# Substitutions at the interface of a nanobody and a bacterial NifU family protein

The target was a bacterial NifU family protein: MTNDPLTITDAADASETTDTESDSEVTFEPIDLDTLNETIEYIRPALQSDGGDMVLLGANEGKVTIQLVGACGGCPMSTMTLTAGIERILRDRVPGVNEVIAV

The starting nanobody, numbered sequentially along its chain, was: EVQLVESGGGLVQPGGSLTLSCAASGFDIYYYSMAWYRQAPGKKRELVAGIDRKGSTIYMDSVKGRFTISRDNAKNSVYLQMNSLRAEDTAVYYCATSTALNLERLYNERYFVLWGQGTLVTVSS

The two are predicted to dock like this:
Amino acid sequence: MTNDPLTITDAADASETTDTESDSEVTFEPIDLDTLNETIEYIRPALQSDGGDMVLLGANEGKVTIQLVGACGGCPMSTMTLTAGIERILRDRVPGVNEVIAV
Amino acid sequence: EVQLVESGGGLVQPGGSLTLSCAASGFDIYYYSMAWYRQAPGKKRELVAGIDRKGSTIYMDSVKGRFTISRDNAKNSVYLQMNSLRAEDTAVYYCATSTALNLERLYNERYFVLWGQGTLVTVSS
């Protein structure tokens, strides 16, 4: 939820003057699937050391959907924490990724 | 749930043919490289054939020219056409998914995240 926090560049536009240019904010850069899969391979050893793993379910419109499998789950708090970390890594490394959803 | 289910195994005479199928559910194989592995009694599991997202393939030497891997992303399935079967092809055949970007990585089981339960192929004289 990107409300109008400290970002003056965004906050100045609660109105529809500039950020309502529909093609500038709603256009998703395609997710780079090769980089996505390579980055997943960087992440998987950490999950596997805890007895878990991850499965990529889909990558579309800036959204990466994953399933955490194995023993790293079993606790919803662990799933939330892992997903946040995975999201940070994927957004940092993979062009086109805006969010990560764990199902 | 996410899974791979193999089918098409069975008993066949030497020189015969079989088509193995692998149906994926819960995820889209479009995002993955896919492979067939096999394990004969007393042997380690070995790569038989692999296919990447772009359709490029790799085969173990002993099956080249006899086996063909293919994928049908619309049916979310992978196939192994096995022709000119020999006794040494007797094994449990496994379908697997990999995040690997290149075909050489498919020789290493660490790059695979999901495995099927396997389907038995018996070639008896």

All structures and binding effects described here were computed rather than measured.

## The CDR3 and CDR1 tyrosines

Judged against the starting design, Y111K conferred greatly diminished predicted binding. The binder's Tyr111, in CDR3, had rested against target Glu41, and with lysine there the nanobody could not be placed reliably. A positive charge might seem a natural partner for glutamate, but it apparently could not replace the broad face of the ring.

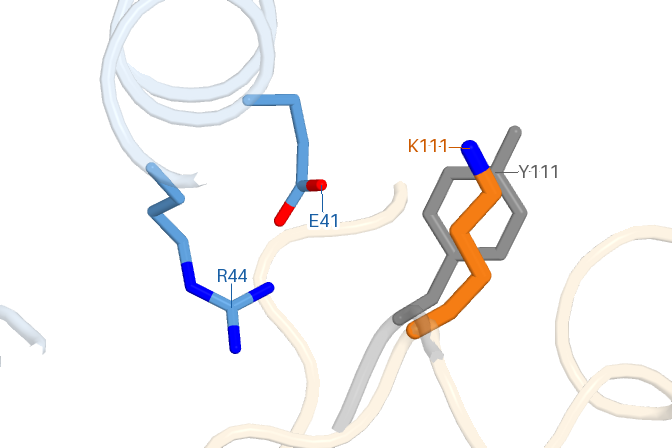
Y111K is overlaid on the earlier pose near target Glu41 and Arg44, with the old side chain gray, the new one orange and target residues blue. In every panel, a dashed line is a polar contact in that particular model; some don't hold up in repeat predictions, and the text doesn't count them.

The Y32W substitution severely compromised predicted affinity. In CDR1, Tyr32 had packed against target Leu56 and hydrogen-bonded to its backbone. The variant gave no dependable model of the complex, possibly because the wider indole did not fit beside this target strand.

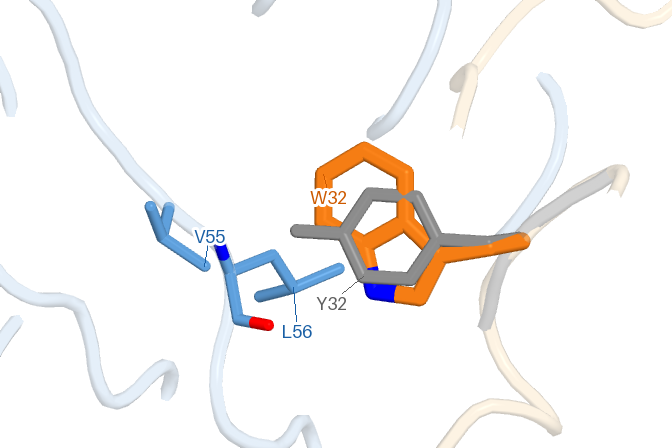
Y32W is overlaid on the earlier pose beside target Val55 and Leu56.

Y31Q, compared with the running best, was predicted to be far weaker. Tyr31 of CDR1 had lain against target Leu33, Leu56, Gly58 and Ala59, with its side chain hydrogen-bonded to the Ala59 backbone and its own backbone to target Asn37. Glutamine yielded no trustworthy pose; it can form hydrogen bonds, but probably lacked the flat surface to span helix and strand.

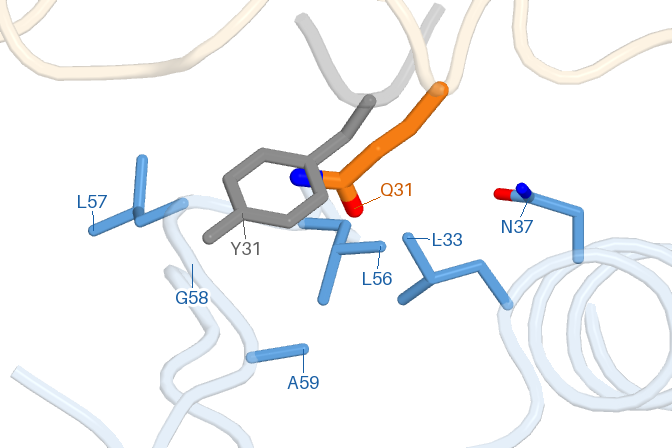
Y31Q is shown with target Leu33, Asn37 and Leu56 through Ala59.

Y31K/Y32W pushed computed binding sharply downward. It removed both tyrosines that had gripped the strand around target Leu56, and no convincing complex remained. Since Y32W had been damaging alone, the effect of the lysine could not be separated.

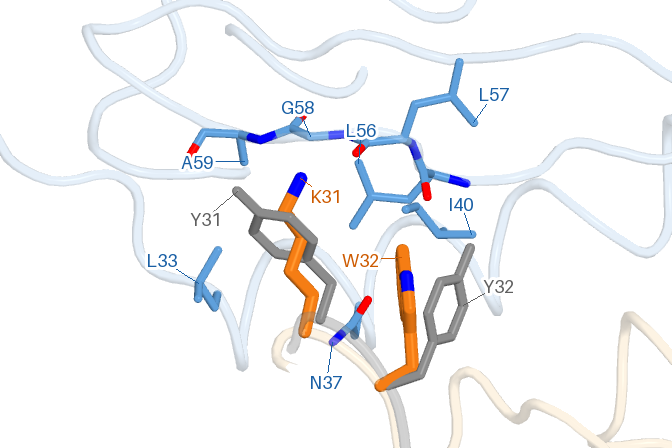
Y31K/Y32W is overlaid on the earlier pose among target Leu33, Asn37, Ile40 and Leu56 through Ala59.

## The CDR2 and CDR3 arginines

Owing to R53T, the modelled complex weakened greatly. Arg53 of CDR2 had leaned on target Leu33 and formed a salt bridge with target Asp34. Threonine, short and neutral, could presumably supply neither the reach nor the charge, and the binder's placement became uncertain.

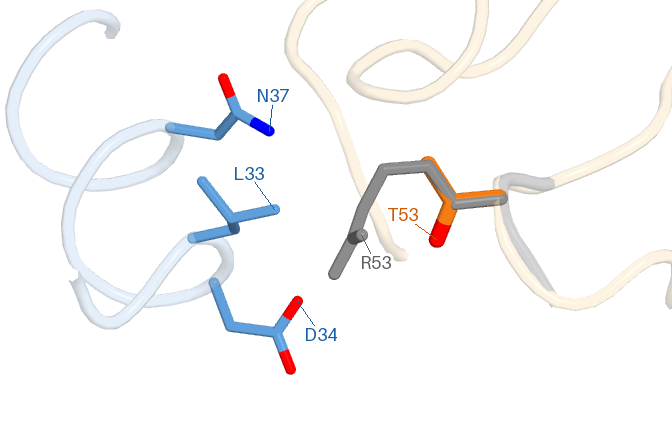
R53T is overlaid on the earlier pose near target Leu33, Asp34 and Asn37.

Judged against the running best, R110L conferred much poorer predicted binding, with no reliable pose. Arg110 of CDR3 had hydrogen-bonded to target Arg44 through its backbone, which leucine also has, so the contacts did not explain the loss.

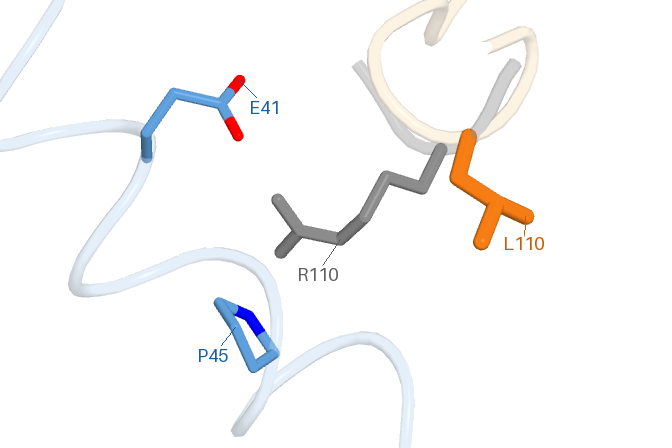
R110L is overlaid on the earlier pose near target Glu41 and Pro45.

## The target's strand and helix

The Y31N substitution heavily compromised expected affinity. The packing of binder Tyr31 between target Leu33 and Ala59 gave way to an unresolved interface. Asparagine is shorter still than glutamine, and the result again suggested that an amide could not stand in for the phenol ring.

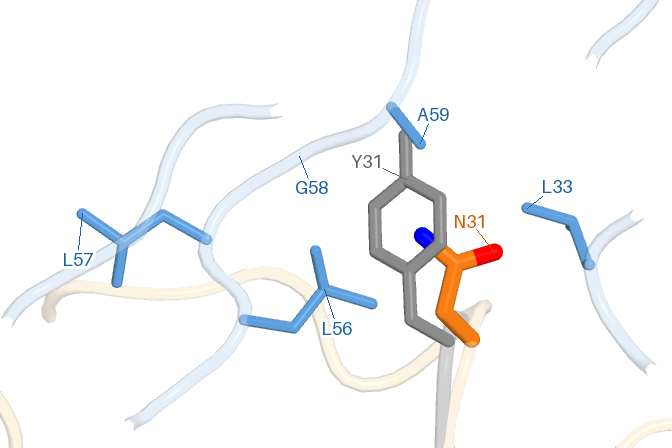
Y31N is overlaid on the earlier pose with target Leu33 and Leu56 through Ala59.

L101I, set against the running best, was computed to be far stronger and was carried forward. In CDR3, Ile101 packed against target Asp34 and Glu38 just as leucine had, so the contacts alone did not account for the gain. Isoleucine branches closer to the backbone, which may have steadied the loop or fitted the helix more snugly.

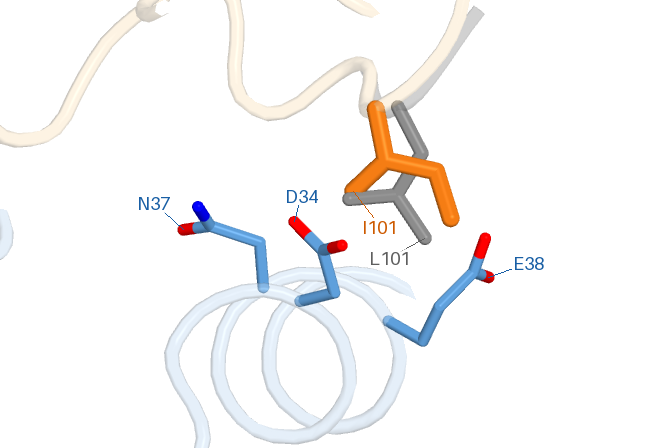
L101I is shown with target Asp34, Asn37 and Glu38.

## Around target Arg44 and Leu56

V113K pushed predicted binding steeply downward. Val113 of CDR3 had sat against target Arg44, whereas the lysine variant found no well-defined position. Placing a long, positive side chain beside an arginine plausibly brought both crowding and repulsion.

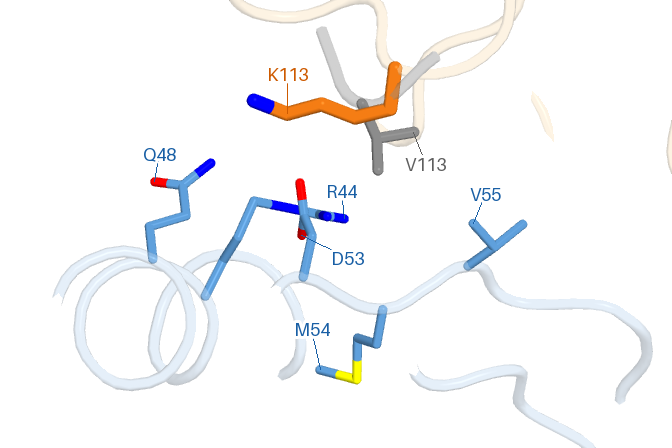
V113K is shown with target Arg44, Gln48, Asp53, Met54 and Val55.

Owing to Y32M/F112Y, the modelled complex strengthened, and both substitutions joined L101I in the running best. Binder Met32 kept the packing against target Leu56 without the hydrogen bond, while Tyr112 of CDR3 kept the backbone hydrogen bond to target Arg44. Elsewhere, the binder's Val2 came to touch target Leu57, and its Asp28 formed a backbone-to-backbone hydrogen bond with the same residue. Binder Tyr31 and Leu114 lost contact with target Leu56 and Val55, respectively. Neither substitution could be credited alone, but the hydrogen bond from position 32 was evidently dispensable in this setting.

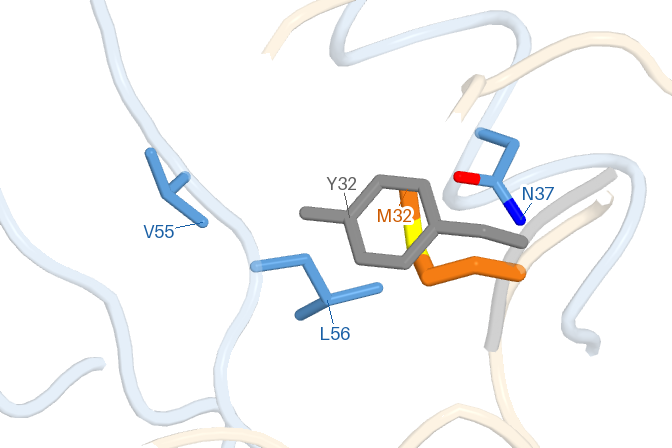
Y32M is shown with target Asn37, Val55 and Leu56.

## Around target Leu33 and Asp34

Judged against the running best, K54R conferred essentially no change in predicted binding and was not kept. Lys54 of CDR2 had only grazed target Asp34, while arginine formed a salt bridge with it. The bridge may have added little because the charge was unchanged and binder Arg53 already paired with that carboxylate.

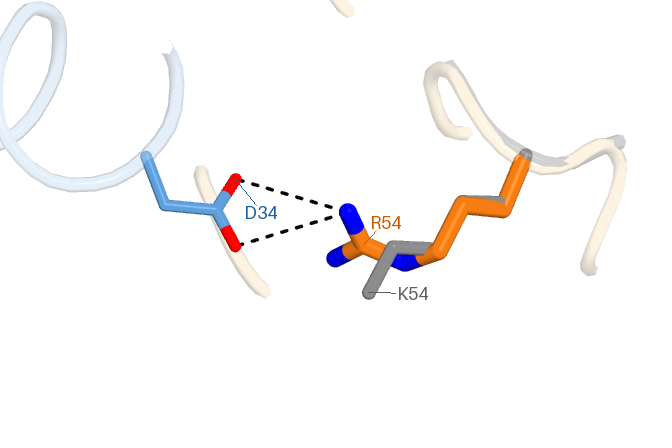
K54R is shown with target Asp34.

The I101Y substitution badly compromised computed affinity. Binder Ile101 had fitted against target Asp34 and Glu38, and tyrosine left no credible pose. Together with the leucine comparison, this suggested a shape-sensitive site on the helix, suited to a compact branched side chain.

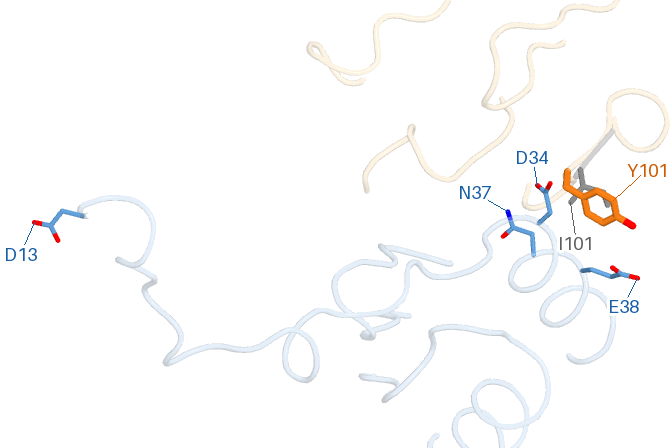
I101Y is shown with target Asp13, Asp34, Asn37 and Glu38.

Y31F, compared with the running best, was predicted to be far weaker and could not be positioned with confidence. Phenylalanine retained the ring that had met target Leu33, Gly58 and Ala59, but lacked the hydroxyl that had bonded to the Ala59 backbone. Given the glutamine and asparagine variants, binder position 31 appeared to need ring and hydroxyl together.

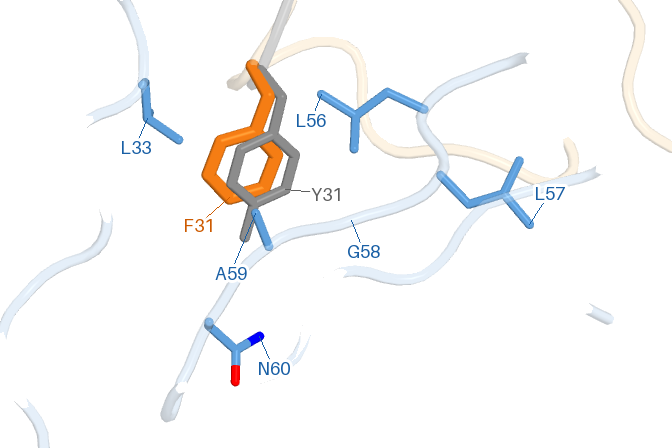
Y31F is overlaid on the earlier pose with target Leu33 and Leu56 through Asn60.

## The helix face at target Asn37 and Glu41

T99A/R110S pushed expected binding far downward, leaving the pose in doubt. Thr99 of CDR3 had packed against target Asn37 and Glu41 and hydrogen-bonded to the latter, a bond that alanine's side chain cannot make. The variant also replaced binder Arg110, already sensitive to leucine, so either substitution or both could have been responsible.

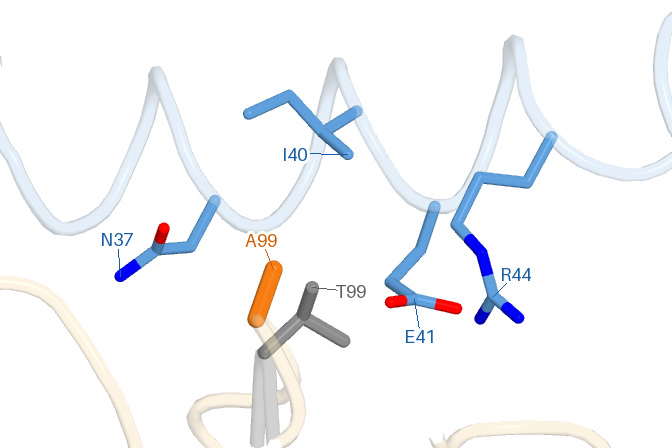
T99A is shown with target Asn37, Ile40, Glu41 and Arg44.

Owing to T99N, the predicted complex strengthened, and the substitution was retained. Binder Asn99 hydrogen-bonded to target Asn37 instead of Glu41, still packed against both, and also reached target Ile40. Its amide extends farther than threonine's hydroxyl and probably matched this face of the helix better. Binder Tyr31 regained target Leu56 and binder Val113 met target Asp53, while the contacts of binder Val2 and Asp28 with target Leu57 disappeared.

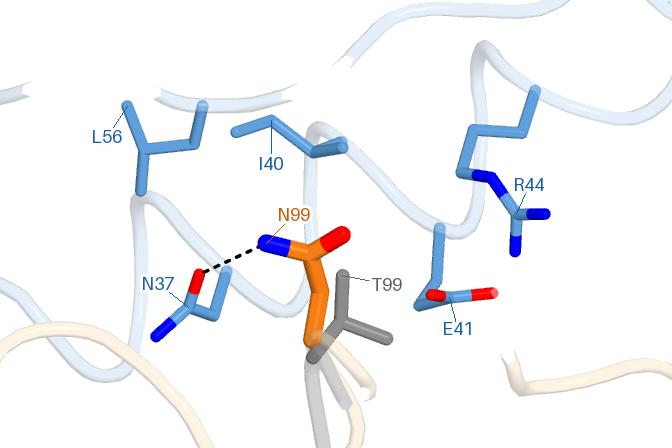
T99N is shown with target Asn37, Ile40, Glu41, Arg44 and Leu56.

Judged against the running best, N99D/R105H conferred greatly diminished predicted binding, without a dependable pose. Binder Asn99 had nestled among target Asn37, Ile40 and Glu41. Arg105 of CDR3, paired with target Glu38 in the starting design, by now only brushed Glu41. Aspartate added a negative charge and histidine largely removed a positive one, both plausibly unfavorable beside an acidic helix, though their separate effects remained unknown.

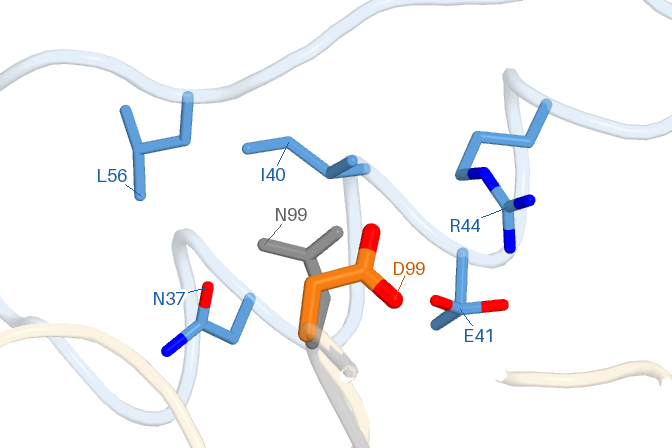
N99D is overlaid on the earlier pose near target Asn37, Ile40, Glu41, Arg44 and Leu56.

## The interface as a whole

The best design overall carried Y32M/T99N/L101I/F112Y. It had a confidently modelled interface and was predicted to bind far better than the starting nanobody.

Its sequence was: EVQLVESGGGLVQPGGSLTLSCAASGFDIYYMSMAWYRQAPGKKRELVAGIDRKGSTIYMDSVKGRFTISRDNAKNSVYLQMNSLRAEDTAVYYCATSNAINLERLYNERYYVLWGQGTLVTVSS

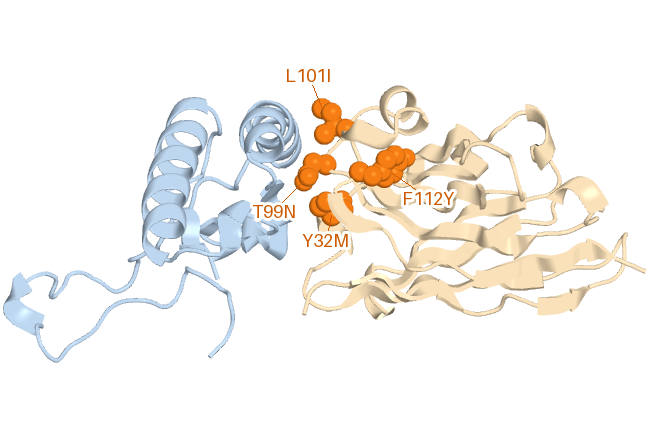
The whole final complex is shown with the target pale blue, the binder pale orange and the side chains that differ from the start as orange spheres.

Along the target's acidic helix, the predictions favored a binder with close-fitting side chains: isoleucine at 101 against target Asp34 and Glu38, and a neutral amide at 99 against target Asn37, Ile40 and Glu41. They also favored keeping binder Tyr111 against Glu41, binder Arg53 paired with Asp34 and, for less clear reasons, binder Arg110. Lysine and arginine served about equally at binder position 54, where lysine itself bridged to Asp34 in the final model.

Along the target's strands, the predictions favored tyrosine at binder position 31, with a ring for packing and a hydroxyl for the backbone of target Ala59. Methionine at 32, against target Leu56, was favored in combination with tyrosine at 112, and a small nonpolar valine at 113 suited the patch formed by target Arg44, Asp53 and Val55.

The changes to avoid, by these predictions, were losing either the ring or the hydroxyl at binder position 31, placing tryptophan at 32 or tyrosine at 101, removing the arginines at 53 and 110, and combining aspartate at 99 with histidine at 105. Positive charge was no general remedy for an acidic target, since lysine at either 111 or 113 was also strongly disfavored.